# A nanobody against a bacterial DUF2283 domain-containing protein

Target, a bacterial DUF2283 domain-containing protein (possibly a single domain of it): MATVTKPSTKTQQIIARVLDIGRQIAQLGNEDIWLSYDREADVLYVNFGNRQKATDTIALNEIGVLLRYQGKKLVGITVLEVSKRVKGEQG

Starting nanobody: QVQLQESGGGLVQAGGSLRLSCKASGIIFDDYQMTWYRQAPGKERELVALITSHGTQYTVDSVKGRFTISRDNVQNTVYLEMNNLKPEDTAVYYCNAHDPVRNESYWGQGTQVTVSS

A model of the two together, with the target as the first chain:
């Protein structure tokens, strides 16, 4: 088995970000979480659980976030203009 | 085969109006969020307005009060009504359809809007 001694600096930075994301995702709740970032549109789609269509959507216009509900259950979050709305250095 | 066909672009003087249309085929239109983006030469593509499958609208601040997005689910068409046009609105306008549950996304080929002084 080949020994990997050290990934590149770029790869190390990616790993650090992914580990931080994973820790935060694990604390969002007790459902599976699906993330899809559409780079051409600059939109992040977050889905909780699987394959649930929303029956209602609420726009949080001031922060560019759409909340997708099935009845009273939050089933997804759409984050618009992701790269342009950074809230500080961790964010 | 999925197709999004934009139309309604053209040359207009500042202060004028245009109505863009994007007709969709090959998708279950009612399941898709519809969005208008624009891209001016030398600039990144930027969000203009969005309408969800349930009719909830979002419009960026730079065009708020001037542009209105709407949809007709019988005609499978999304519209962008643009009023009080300014030279900085000059761009290629793109229609995007996205199903946020299935992560299926499609783009139109764009329609040119040119606003002269």

The site consisted mainly of target strands and loops, with acidic D38 and E40, basic R51, K53 and R68, and hydrophobic Y45, L66 and L80. The binder's CDR2 lay along target A54 to A59 and reached L80, while CDR3 covered target Y45. CDR1 and the framework also made contacts. Residues are numbered sequentially along each chain, not by an antibody scheme.

All structures and binding effects here were computed, not measured. Each variant was compared with its parent, the best design up to that point, and all mutations were in the binder.

## CDR2 beside target T57

L50S and T56D, both in CDR2, left computed binding about level, and the parent stayed. Serine largely gave up the leucine's packing against target L66. Aspartate, like the threonine before it, hydrogen-bonded to target T57, and binder T52 gained contacts with target T57 and L66. Gains and losses may have cancelled.

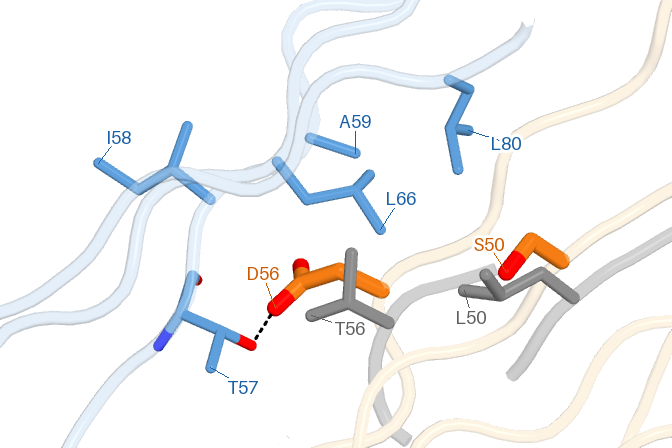
T56D and L50S are shown with old side chains in gray, new ones in orange, and target T57, I58, A59, L66 and L80 in blue. In every panel, a dashed line is a polar contact in that particular model; the text goes by what most predictions agree on, which may be fewer bonds.

## CDR3 and its neighboring loops

With H98R in CDR3, computed binding went up, and this variant became the parent. Histidine had only rested against target Y45. Arginine kept that contact and added a hydrogen bond to target S36 and a salt bridge to D38. Its length and charged tip probably suited an aromatic ring with polar partners nearby.

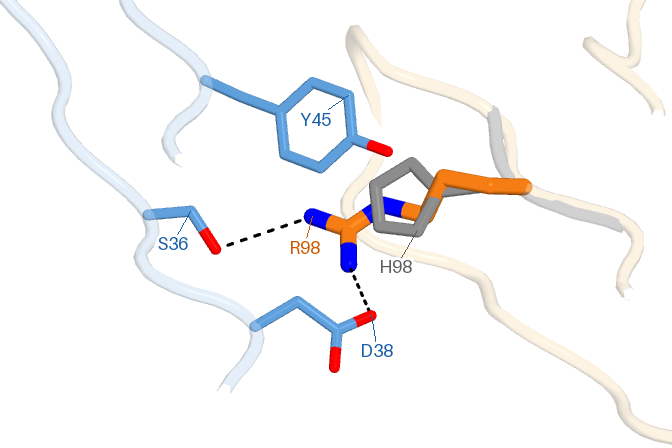
H98R is shown with target S36, D38 and Y45.

A variant combining I28T in CDR1, T52A in CDR2 and R98Y was far inferior by the score. Position 28 made no lasting contact in either form, and alanine 52 still touched target T57. Tyrosine 98 stayed on target Y45 but lost the bonds to S36 and D38, a plausible part of the cost.

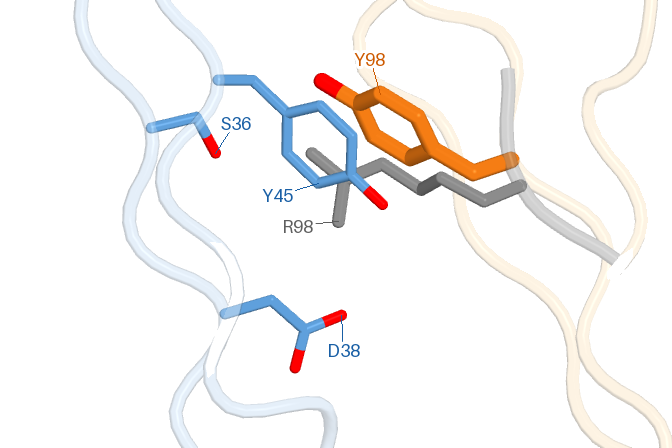
R98Y appears beside target S36, D38 and Y45.

Pairing S53D in CDR2 with R98Y sent computed binding sharply down. Serine 53 had lacked a steady partner, whereas arginine 98 had supplied a salt bridge that tyrosine could not. The complex was not modelled reliably, so the new contacts were unknown.

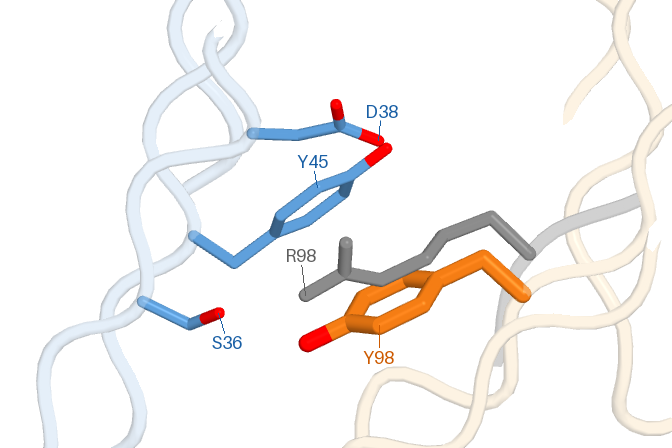
Target S36, D38 and Y45 are drawn around R98Y.

V101M, in CDR3, was expected to bind about as well as the parent and was not kept. Valine had leaned on target R51, while methionine lay against Q52 and K53, apparently an even exchange.

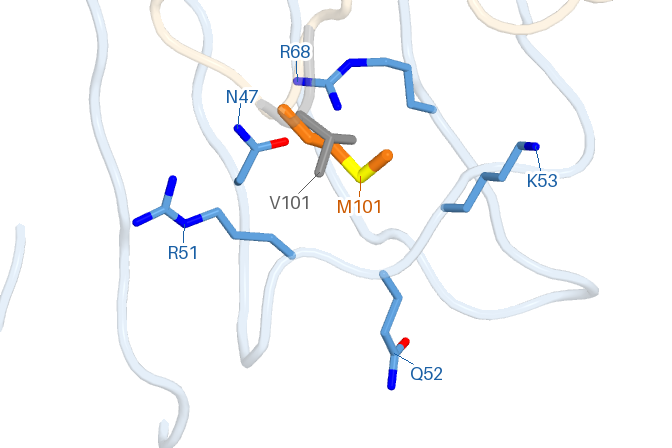
V101M is shown with target N47, R51, Q52, K53 and R68.

S105L, further along CDR3, was expected to make a much weaker binder. Serine had only grazed target D38, and the variant could not be placed with confidence. A bulky nonpolar group may have been unwelcome beside that carboxylate, though so slight a contact did not explain the size of the loss.

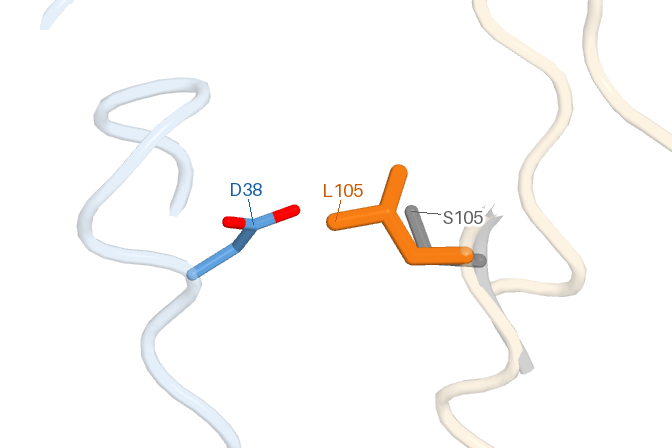
S105L appears with target D38.

Computed binding fell steeply with the CDR3 mutations R98Y, P100H and V101L. In the parent, proline 100 had fitted against target Y45 and R68, its backbone hydrogen-bonded to N47. Its rigid ring was removed along with the arginine and the valine, and without a dependable structure their effects could not be separated.

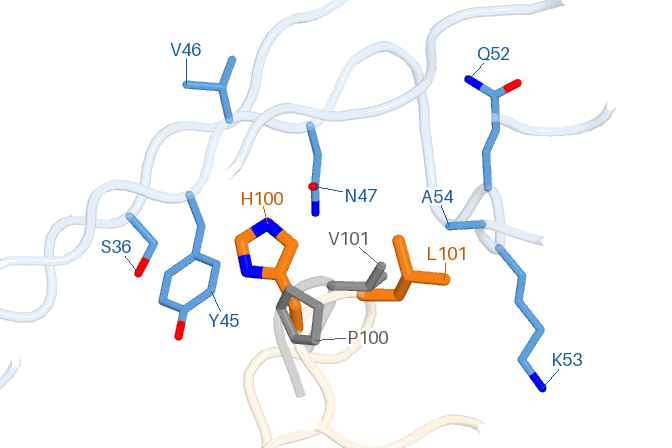
P100H and V101L are shown among target residues including Y45, N47, Q52 and K53.

## CDR2 from target A54 to L80

The CDR2 pair T56I and Y58R was greatly inferior by the score. Threonine 56 had hydrogen-bonded to the backbone of target T57, and tyrosine 58 had covered target N61, G64 and L80. No trustworthy arrangement emerged, but losing a hydroxyl at 56 or bringing charge toward a leucine could each have hurt.

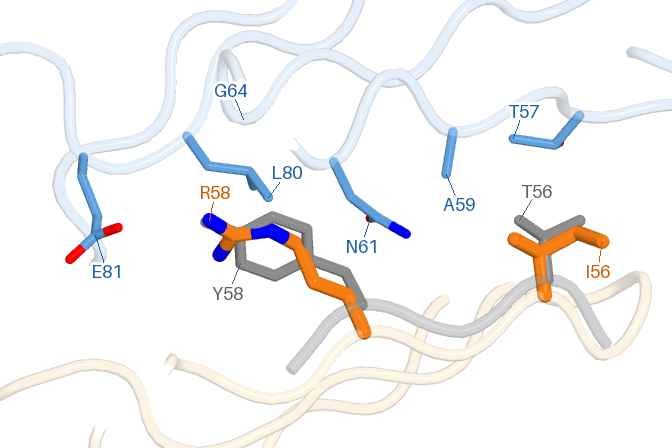
Y58R and T56I are drawn with target T57, A59, N61, G64, L80 and E81.

H54T in CDR2, together with R98Y and V101L, lowered computed binding greatly. Histidine 54 had lain along target A54, T55 and D56 and bonded to the A54 backbone. The new binding geometry was uncertain, and with arginine 98 also gone, the result said little about threonine itself.

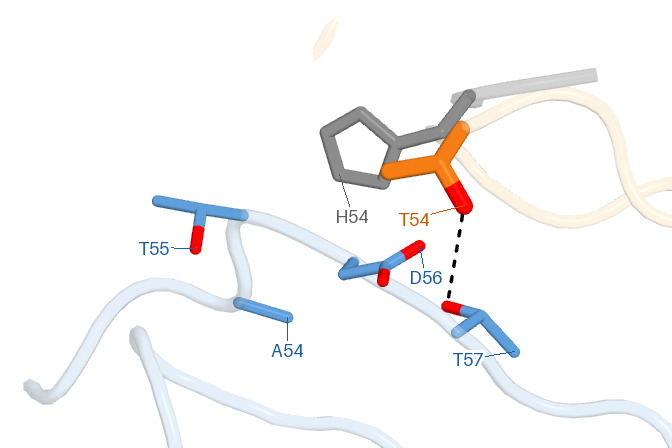
H54T is shown beside target A54 to T57.

A variant carrying D31E in CDR1, Y58W and R98L was expected to be a far weaker binder. Aspartate 31 had formed a salt bridge with target K53. Glutamate preserved that charge and tryptophan kept position 58 aromatic, though both were larger, while leucine could not reproduce the arginine's polar bonds. No reliable model showed which mattered.

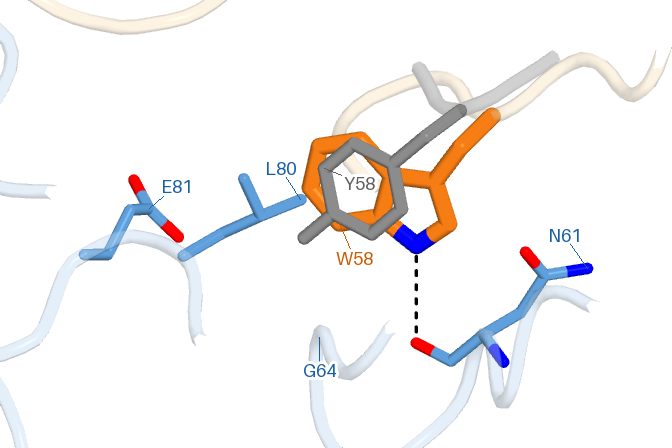
Y58W appears with target N61, G64, L80 and E81.

T52A with H54T was superior by the score, and both were carried forward. Alanine retained the contact with target T57. Threonine 54 still touched target T55 and D56, but hydrogen-bonded to T57 where histidine had bonded to A54. The smaller pair may have fitted this strand better. Each had appeared earlier alongside R98Y, which may have masked any benefit.

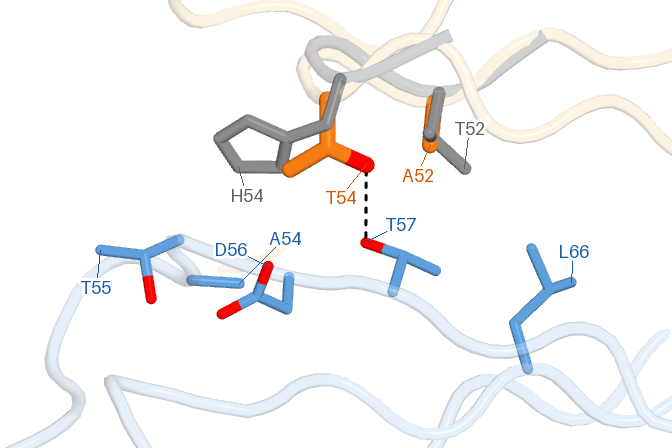
H54T and T52A are shown with target A54 to T57 and L66.

## The loops around target Y45, K53 and R68

Computed binding went down with Q57I in CDR2 plus R98Y and R102L in CDR3. Position 57 only brushed the target before and after. Leucine 102 removed a positive charge near target K53, in principle a relief, but tyrosine 98 again lacked the bonds to target S36 and D38. Binder P100 also lost its hold on target Y45 and N47.

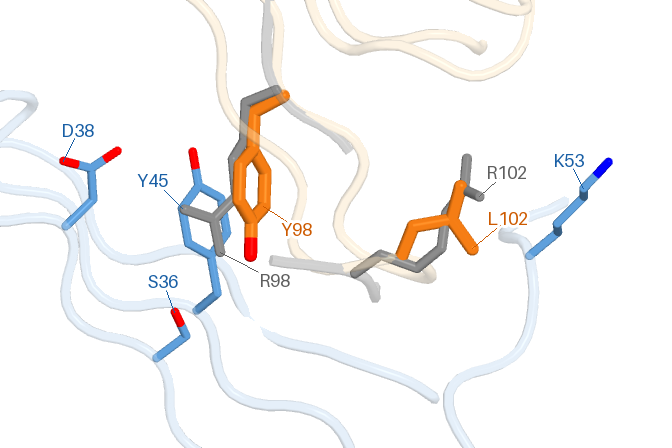
R98Y and R102L are drawn with target S36, D38, Y45 and K53.

A52F, T56V and P100R together proved far inferior by the score. The parent's residues had packed against target T57, A59, Y45 and R68, and their replacements could not be confidently located. Possible causes included crowding at 52, the missing hydroxyl at 56, and a positive charge at 100 near target R68.

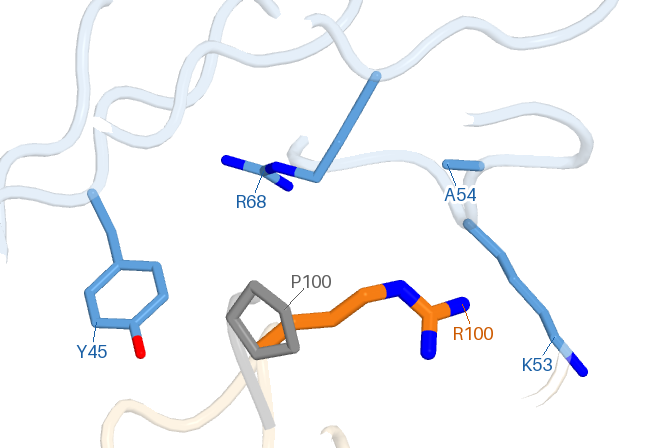
P100R is shown with target Y45, K53, A54 and R68.

The variant with S53D, V101L and the further CDR3 mutation N103D was expected to be a stronger binder, and it became the parent. Where serine 53 had no steady contact, aspartate formed salt bridges with target K53 and R68. Leucine 101 extended the valine's packing from target R51 to Q52 and K53. Aspartate 103 gave up the asparagine's hydrogen bond to target S36 and only skimmed W34 and S36. Charge pairing and broader packing offered likely explanations, although no mutation was tested alone.

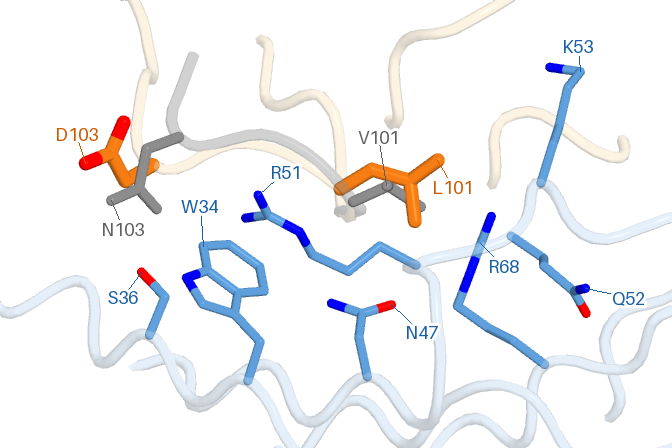
V101L and N103D appear with target residues including W34, S36, R51, Q52 and K53.

R98Y by itself brought computed binding down. Tyrosine preserved packing on target Y45 but not the bonds to S36 and D38. Binder D53 also lost its bridge to target R68, and binder P100 its contacts with target Y45 and N47. The single mutation suggested that arginine both bound directly and helped seat the surrounding loops.

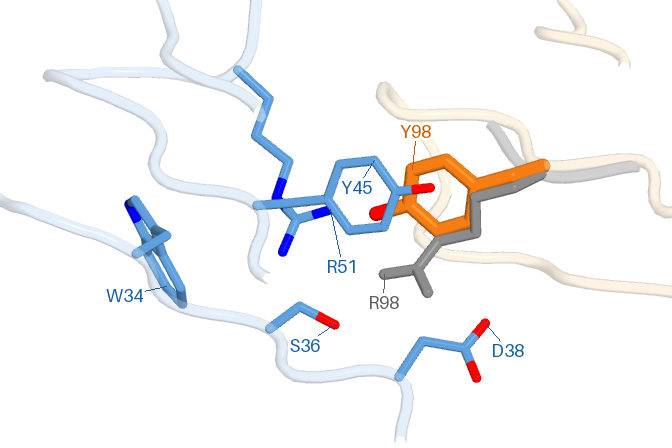
R98Y is shown with target W34, S36, D38, Y45 and R51.

## CDR2 over target N61, G64 and L80

T56S with Y58Q was expected to give a much weaker binder, and the parent was retained. Serine kept the backbone hydrogen bond to target T57, and glutamine touched target N61, G64 and L80 just as tyrosine had. The contacts therefore did not explain the loss, though a flexible amide may have covered this patch less well than a ring.

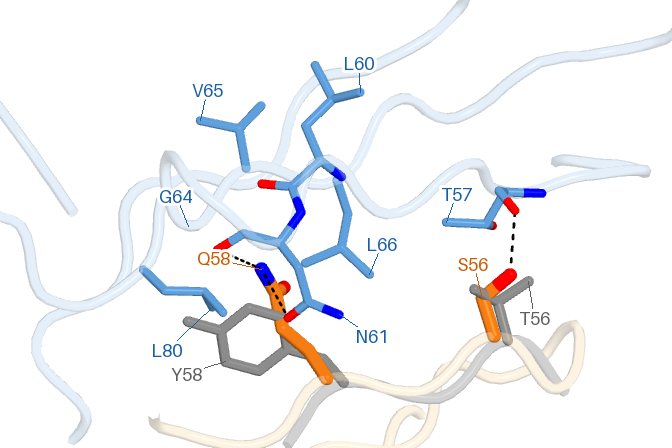
Y58Q and T56S are drawn with target residues including T57, N61, G64, L66 and L80.

## The whole interface

The best design carried T52A, S53D, H54T, H98R, V101L and N103D. It was far superior to the starting nanobody by the score, and its interface was predicted with confidence.

Final nanobody: QVQLQESGGGLVQAGGSLRLSCKASGIIFDDYQMTWYRQAPGKERELVALIADTGTQYTVDSVKGRFTISRDNVQNTVYLEMNNLKPEDTAVYYCNARDPLRDESYWGQGTQVTVSS

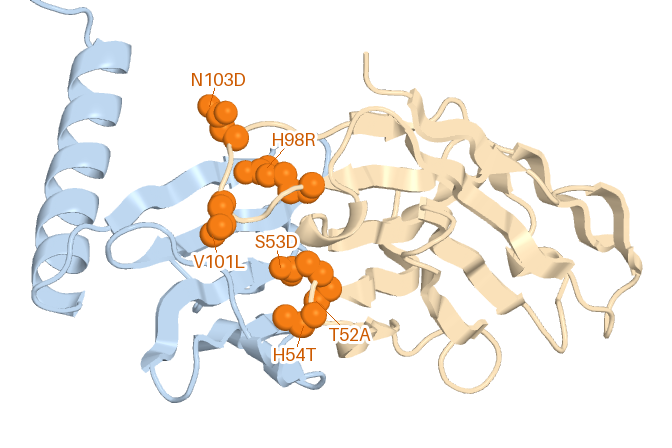
The final complex is shown with the target in pale blue, the binder in pale orange, and side chains that differ from the start as orange spheres.

The predictions most clearly favored arginine at binder position 98, where it joined target S36, D38 and Y45. In combinations, they favored aspartate 53 facing target K53 and R68, leucine 101 along target R51 to K53, and compact alanine 52 and threonine 54 beside target T57. The favored design also kept binder P100 against target Y45, a hydrogen-bonding side chain at 56 and tyrosine at 58, along with the original contacts of binder D31, Q33, Y37, L47 and W107.

The predictions argued directly against tyrosine at 98 and against leucine at 105, where the final design's serine hydrogen-bonded to target D38. Replacing binder Y58 or P100, or putting a nonpolar residue at 56, also looked best avoided, although that evidence came only from variants with several mutations.